The site on Protein SprT-like poses a problem of mixed chemistry: small hydrophobic patches lie among charged side chains and a loop with exposed backbone. A binder must cover the nonpolar surface while finding partners for the polar groups it takes away from water.

Target sequence: MDLNKYVQEVSLRDFGKEFRHVAIWNRRLRSTGGRFFPRDGHLDFNPKHLEEQGLEVFRKIVRHELCHYHLYFEKKGYRHGDRDFKELLAAVDGLHYAPKLEQAAKPSLLYTCQSCGQVYQRKRRIDLKKYRCGKCRGKLTLKE

Starting antibody Fv: VH: QITLKESGPTLVKPTQTLTLTCTFSGFGRYDWIFIYSWIRQPPGKALEWLASINDDKLNYYNPSLKSRLTVTKDTSKNQVVLTMTNMDPVDTATYYCARVRRGNLAYWGQGTLVTVSS VL: DIQMTQSPSSLSTSVGDRVTITCRASQDIYYALAWYQQKPGKAPKLLIYDRSSLASGVASRFSGSGSGTDFTFTISSLQPEDVATYFCQQTLHLPLTFGQGTKLEIK

A model of the two together, with the target as the first chain:
Amino acid sequence: MDLNKYVQEVSLRDFGKEFRHVAIWNRRLRSTGGRFFPRDGHLDFNPKHLEEQGLEVFRKIVRHELCHYHLYFEKKGYRHGDRDFKELLAAVDGLHYAPKLEQAAKPSLLYTCQSCGQVYQRKRRIDLKKYRCGKCRGKLTLKE
Amino acid sequence: QITLKESGPTLVKPTQTLTLTCTFSGFGRYDWIFIYSWIRQPPGKALEWLASINDDKLNYYNPSLKSRLTVTKDTSKNQVVLTMTNMDPVDTATYYCARVRRGNLAYWGQGTLVTVSS
Amino acid sequence: DIQMTQSPSSLSTSVGDRVTITCRASQDIYYALAWYQQKPGKAPKLLIYDRSSLASGVASRFSGSGSGTDFTFTISSLQPEDVATYFCQQTLHLPLTFGQGTKLEIK
């Protein structure tokens, strides 16, 4: 997906206004689906919302950031607490908060020392012929 | 209460230019989204999107009819105007204006039937 | 351009019956589909947007589903006032395009 072109399309179709700045991807966003930067007018978005939650959710996140963008450049109340923002967000059906991303649970392998009971947690299988307990050098067993 | 009303001639001769006006009212002064579309429907046939107007600089048209269409907006009169040149009997249709909300044609005028005949 | 094809072109059924109309897009439109009701001599009325969201004031017997290229409109229990022509429309790309319509009648 061409992000900048998509944001321009959403701005045109949903707001009736031109998006004149730059939109970029940012996978490091943790607590938000996107941001608006007043100093230079750019937007960023976490691509995981598109990849994991679909275009319908992602479009609403784009609408949210475009509310900040357009209100800011029109010199209106553009912050979350401002009436202008709340009204425009409702008018375009934008999300106030991005849905939380689900993090897939990765299975963990538990190894227990037969001699001292020390527990070791690993993401990958280890070769029990080569490795011993780091504490007491006893044999390790896989618990599940 | 958003309202839309189409007005203009109901009979046009072939080759003439059609001018239709959509007058809108309701949330105008406090409305955030100013997108209007023109759609037509020949008798018994499917709807056809003609044009949309967003702001004064962002008009776009159905490519199949682009050479014949002009849309303008007069915000002081709450009007959107469609001009269609070189009318032909196949252009006989009910012409609607609609207002876009959330990317959808949410509010429609009652429509006006335009007959193109000698 | 994205072509929209509806099936069936007409349907005659009884009050209380479940009605199903399908709409197929010539390319992936994800969720970007609307359904309209049009009674004779009247303007279209938006019933469903974004595939499955009911427009304000629309009865809960109307619903929509699907994704990608294949979409379904359902009336759970047909009422006499539901006699109309129903249209789908893709809302993803310009030019906006509509299905040819499905005329719904009561036996």

Each effect on binding reported here, like each structure, comes from computation rather than experiment. Numbering is sequential along each chain. Binder residues are marked VH or VL, and unmarked residues belong to the target. Each variant is made from, and compared with, the parent sequence, meaning the best design so far.

The first variant combines VH I35Q and VH N54I, at positions that both rest against target G16. The predicted effect is to weaken binding. The glutamine hydrogen-bonds to the backbone of L12 and R13 and the isoleucine still meets G16, but VH W32 loses L71, K76 and D84. The new bonds may not repay that lost packing.

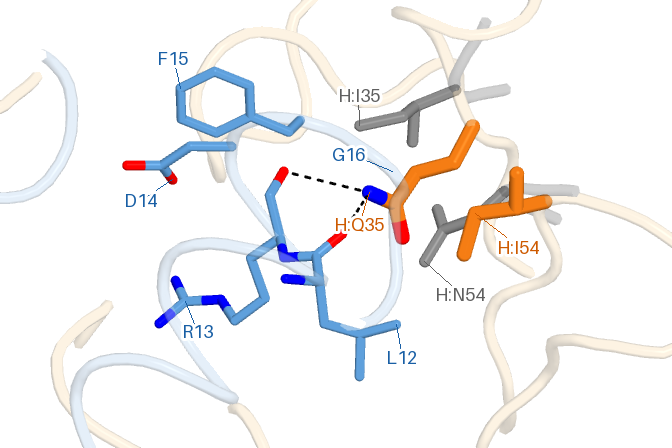
VH I35Q and VH N54I beside target L12 to G16, with old side chains gray, new ones orange and target residues blue. Each close-up shows one of several predicted models, with close polar atoms joined by dashes; only those that persist from model to model count as bonds in the text.

VH R102F and VH G103L alter CDR-H3, where the arginine bonds to the A90 backbone and lies against V92 and D93, and the glycine grazes R13 and D14. Under these replacements, the modelled interface becomes weaker. The phenylalanine meets D14, R63 and V92, and both new residues engage R13. VH R29 gains salt bridges to D84 and E87 while VH W32 loses contacts, suggesting that the added bulk shifts the binder.

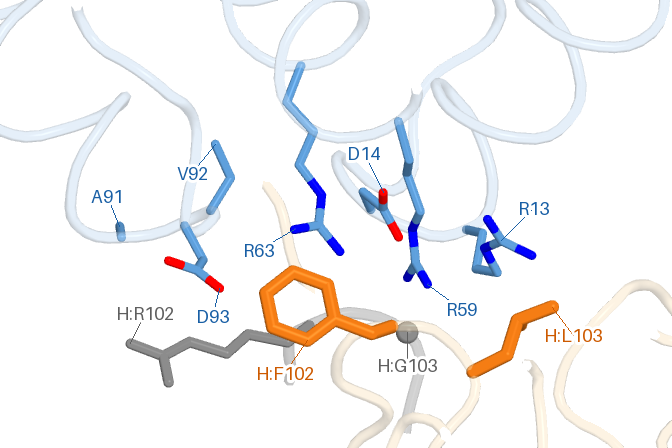
VH R102F and VH G103L near target R13, D14, R63 and V92, with the old binder laid onto the new pose.

VH N54F replaces the asparagine against G16, alongside VH D55S and VL A32M at positions without steady target contact. Relative to the parent sequence, the combination is predicted to favor complex formation, and all three are carried forward. The phenylalanine covers L12 as well as G16, the serine forms a main-chain hydrogen bond with G16, and the methionine brushes R59. VL Y31 gains a hydrogen bond to R59, although VH W32 loses D84 and E87. A closer fit around G16 is a plausible cause, but no replacement is tested alone.

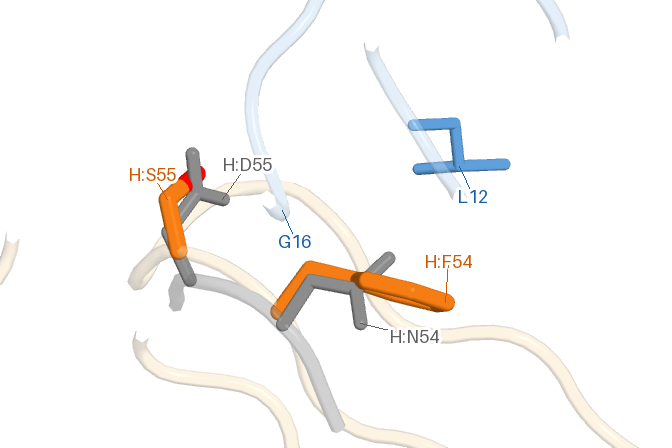
VH N54F and VH D55S beside target L12 and G16.

Next come VH I33W, VH I35L and VL Y31W. VH I33 touches L88, VH I35 meets F15 and G16, and VL Y31 lies on L55 and E56 while bonding to R59. For this binder, the computed association is strongly disfavored. No reliable pose emerges, so crowding by the reshaped side chains is only a conjecture.

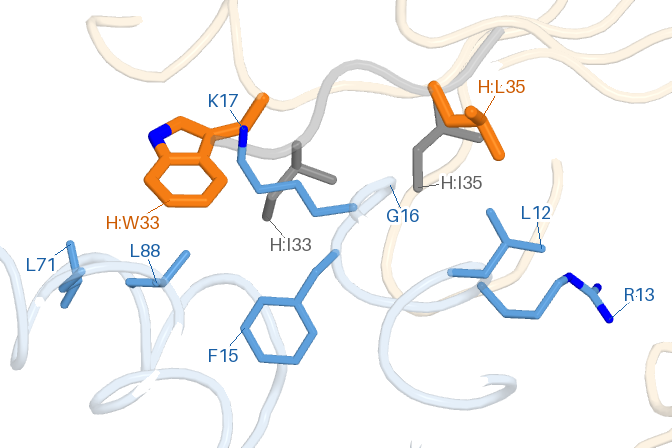
VH I33W and VH I35L laid onto the parent pose, near target F15, G16 and L88.

VH Y30F, VH I35V and VL L92E change a tyrosine without steady contact, the isoleucine on F15 and G16, and a leucine whose backbone bonds to R13. Their expected effect is to weaken binding greatly. The phenylalanine gains D84, E87 and L88, but the valine only skims L12 and G16. The glutamate keeps the backbone bond while approaching E9, and hydrogen bonds to G16, A90 and R59 disappear elsewhere. Lost packing and charge repulsion may both contribute.

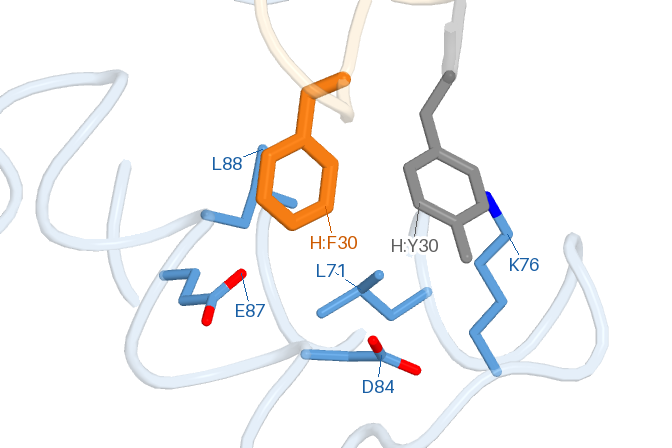
VH Y30F near target D84, E87 and L88.

VH N59K, at a position with no steady contact, is paired with VL T91A, where the threonine backbone bonds to R13. Under this pair, the predicted interface becomes much weaker. The lysine finds no partner and the alanine keeps the bond, so local contacts do not explain the result. Elsewhere, VH F54 and VH S55 both disengage from G16.

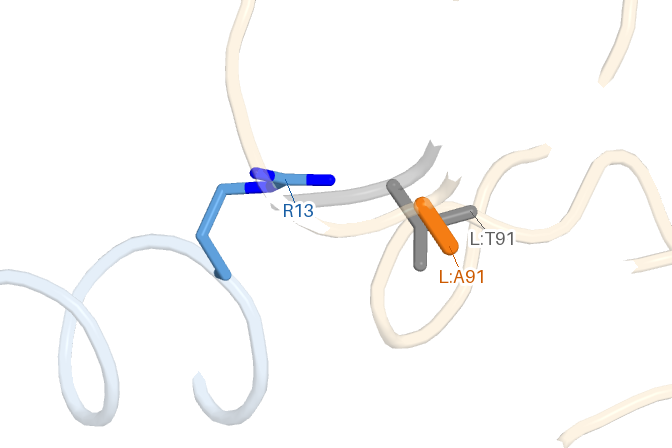
VL T91A beside target R13.

VH I35T, VH Y60N and VL Y31F replace the isoleucine on F15 and G16, a tyrosine on L12, and the tyrosine spanning L55, E56 and R59. In the model, they seem to disfavor complex formation strongly, and the binder cannot be placed with confidence. Phenylalanine lacks the hydrogen-bonding hydroxyl and the other replacements reduce nonpolar surface, either of which could matter.

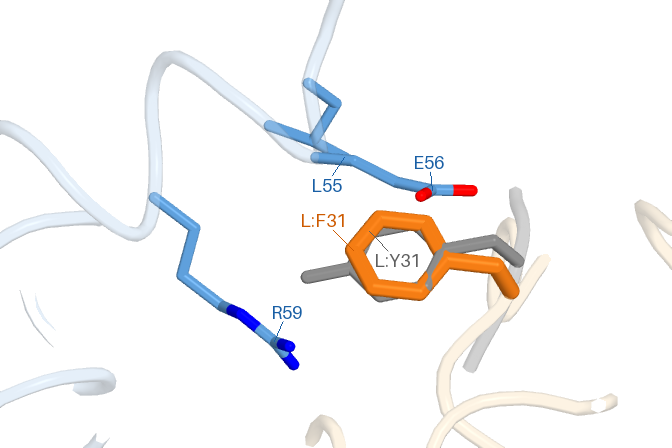
VL Y31F near target L55, E56 and R59.

VH Y30F returns with VL S53K; neither parent residue contacts the target steadily. For this variant, predicted association is disfavored relative to the parent sequence. The phenylalanine settles against L71, D84, E87 and L88, while VH I33 loses L88. The lysine forms a salt bridge with E56 but sits near K60. Each gain thus appears to carry a cost.

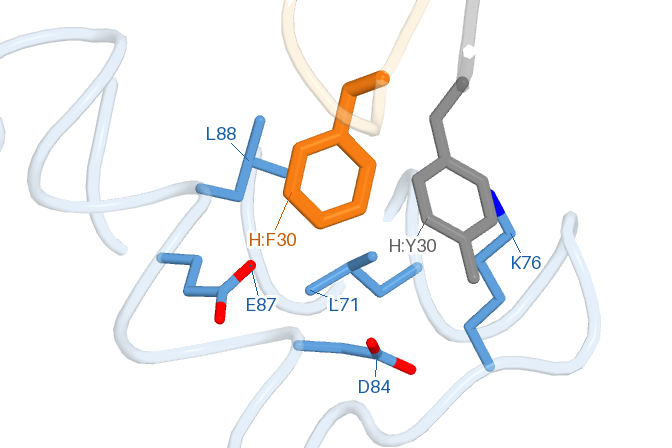
VH Y30F beside target L71, D84, E87 and L88.

VH S55L and VL Y31L replace the serine bonded to G16 and the tyrosine bonded to R59. The computed effect is to weaken binding sharply. VL L31 still touches target L55 and E56, but its side chain cannot hydrogen-bond. VH L55 makes no steady contact, and VH R102 loses A90 and V92. Hydrophobic contact alone seems a poor substitute for the lost polar links.

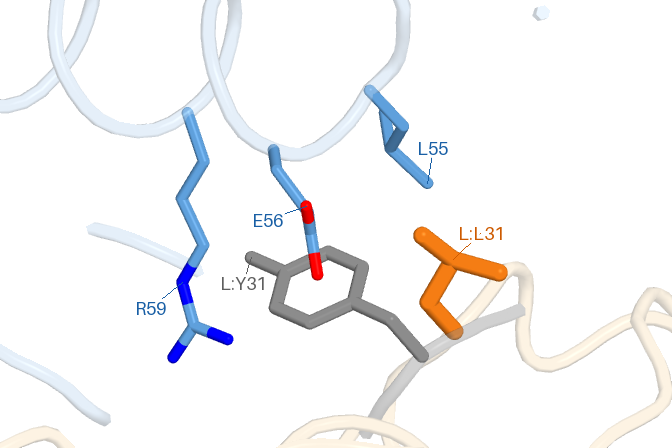
VL Y31L beside target L55, E56 and R59.

VH I35V shortens the residue on F15 and G16, and VL Y30H changes the ring on L55. Under these replacements, the interface is expected to become weaker. The histidine retains L55, whereas the valine again only grazes L12 and G16. Losing a single carbon may leave this position short of the target, although the histidine could share responsibility.

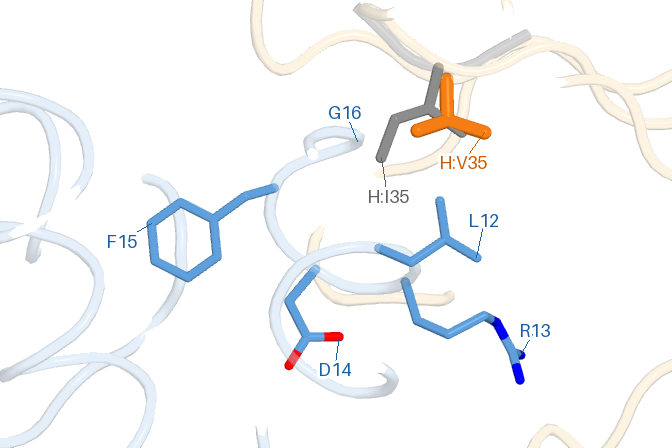
VH I35V beside target L12 to G16.

VH R102K, VH G103A and VL Y30G affect the arginine at A90, V92 and D93, the glycine near R13, D14 and R59, and the tyrosine on L55. Relative to the parent sequence, they are predicted to disfavor complex formation strongly. Without a dependable pose, no contacts are available to distinguish loss of the ring from disturbance of CDR-H3.

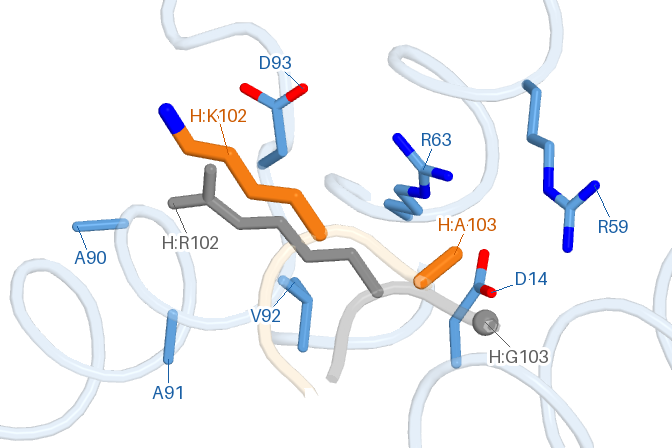
VH R102K and VH G103A near target D14, R59, A90, V92 and D93.

VH L58V and VH Y60L reduce two CDR-H2 side chains that touch E18 and L12, respectively. For the binder carrying both, modelled association is favored, and this becomes the parent sequence. The valine reaches L12 as well as E18, while the leucine only brushes L12. Smaller side chains may let the loop seat better: in this design, VH D56 bonds to the backbone of G16 and E18 and forms a salt bridge with R20.

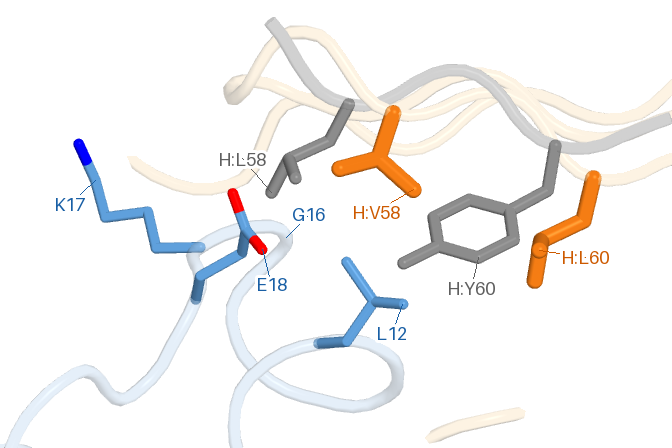
VH L58V and VH Y60L near target L12, G16, K17 and E18.

VH V58G removes that valine from L12 and E18, while VL Y30M and VL Y31K replace both tyrosines on L55, including the partner of R59. The predicted effect is to weaken binding greatly. No trustworthy pose results, but reduced packing at two separate patches is a reasonable explanation.

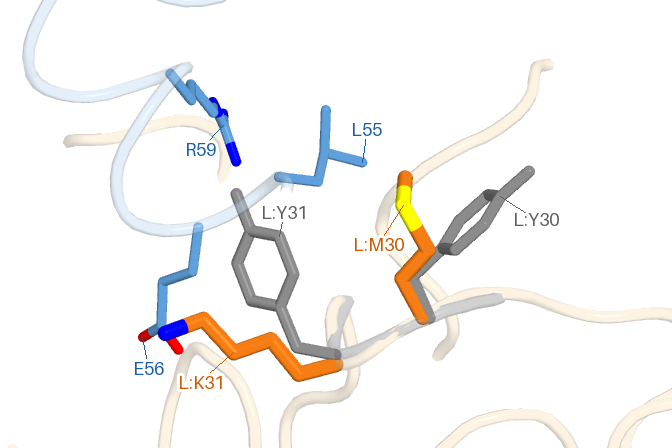
VL Y31K and VL Y30M laid onto the parent pose, near target L55, E56 and R59.

VH R29P replaces an arginine that pairs with E87 and lies near R83; VL T91E replaces the threonine bonded through its backbone to R13. Under this pair, the computed interface becomes much weaker. The proline has no steady contact, the glutamate scarcely reaches R13, and VH S55 and VH D56 lose their bonds to G16. The disturbance apparently spreads beyond the altered positions.

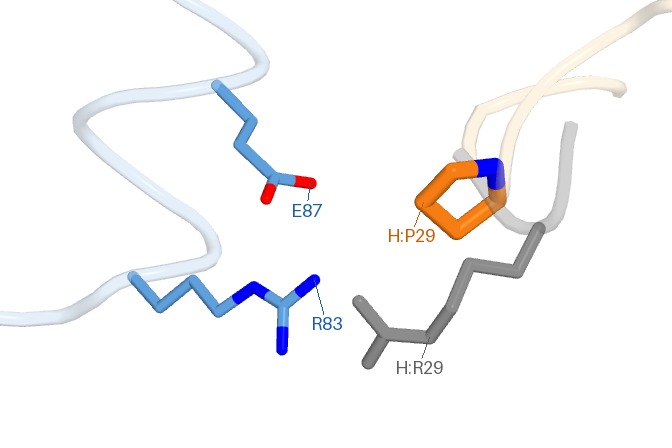
VH R29P near target R83 and E87.

VL Y31W and VL R51D change the tyrosine at L55, E56 and R59 and the arginine salt-bridged to E56. In the model, they seem to disfavor complex formation strongly. The pose is uncertain, but aspartate would put a negative charge near E56, and tryptophan may not reproduce the bond to R59.

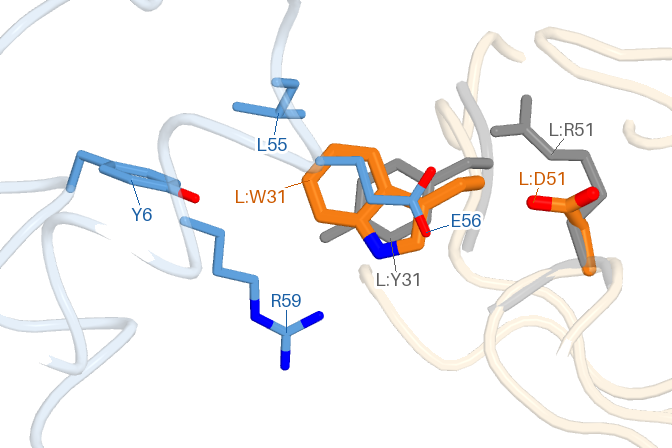
VL Y31W and VL R51D laid onto the parent pose, near target L55, E56 and R59.

VH I33D, VH F54T and VL Y30F replace the isoleucine on F15 and L88, the phenylalanine on L12 and G16, and a tyrosine on L55. For this binder, predicted association is disfavored. The threonine bonds to the G16 backbone but misses L12, the aspartate makes no steady contact, and the new phenylalanine keeps L55. VL Y31 also loses its bond to R59. The lost contacts probably outweigh the added bonding at G16.

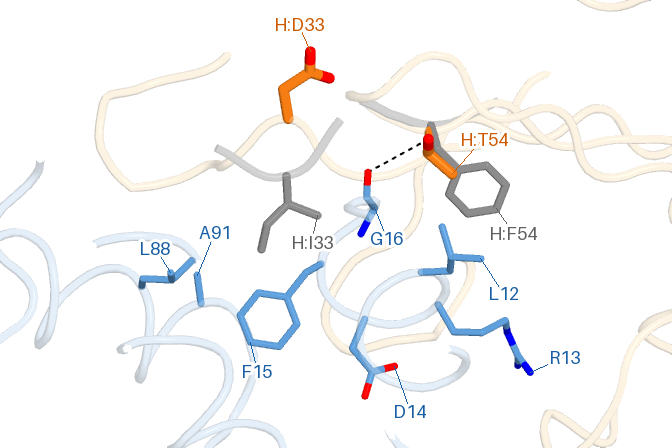
VH F54T and VH I33D near target L12, F15, G16 and L88.

VH Y30L and VH R102S replace a tyrosine now resting on E87 and the arginine at A90, V92 and D93. Their expected effect is to leave binding about as it is, and the parent sequence is retained. The leucine only skims E87, L88 and A91. The serine bonds to the V92 backbone and, through its own backbone, to R63, while VH R101 bonds to the backbone of A90 and A91. This neighboring arginine may compensate for the one removed.

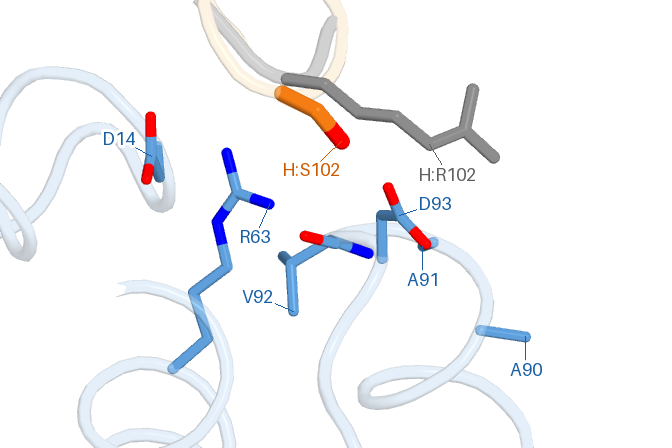
VH R102S near target R63, A90, A91 and V92.

The best design overall carries VH N54F, VH D55S, VH L58V, VH Y60L and VL A32M. Its interface is modelled with confidence, and its predicted binding is far better than that of the starting Fv.

Final sequence: VH: QITLKESGPTLVKPTQTLTLTCTFSGFGRYDWIFIYSWIRQPPGKALEWLASIFSDKVNLYNPSLKSRLTVTKDTSKNQVVLTMTNMDPVDTATYYCARVRRGNLAYWGQGTLVTVSS VL: DIQMTQSPSSLSTSVGDRVTITCRASQDIYYMLAWYQQKPGKAPKLLIYDRSSLASGVASRFSGSGSGTDFTFTISSLQPEDVATYFCQQTLHLPLTFGQGTKLEIK

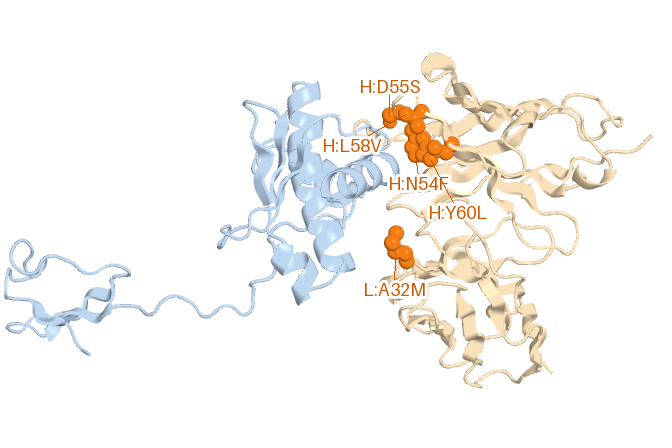
The final complex, with the target pale blue, the binder pale orange and side chains that differ from the start as orange spheres.

The predictions favor a close fit along target L12 to E18. The preferred set is phenylalanine at VH 54, serine at VH 55, compact aliphatic residues at VH 58 and VH 60, and isoleucine at VH 33 and VH 35, with the backbone of VL 91 and VL 92 holding R13. Main-chain bonding to G16 appears especially valuable, since every large predicted loss that still yields a pose lacks the bond from VH S55.

Around target L55, E56 and R59, the predictions favor tyrosines at VL 30 and VL 31 and a positive charge at VL 51. Along E87 to D93, VH R29 supplies a salt bridge, VH W32 covers L88, and CDR-H3 hydrogen-bonds to the target backbone, although arginine at VH 102 is not indispensable.

Changes to avoid, on this evidence, include replacing VL Y31 or VH I35, enlarging VH G103, and introducing acids at VH 33, VL 51, VL 91 or VL 92. Because every variant combines replacements, these preferences remain inferences about individual positions. New contacts often accompany weaker predicted binding, so each should be weighed against what the rest of the interface loses.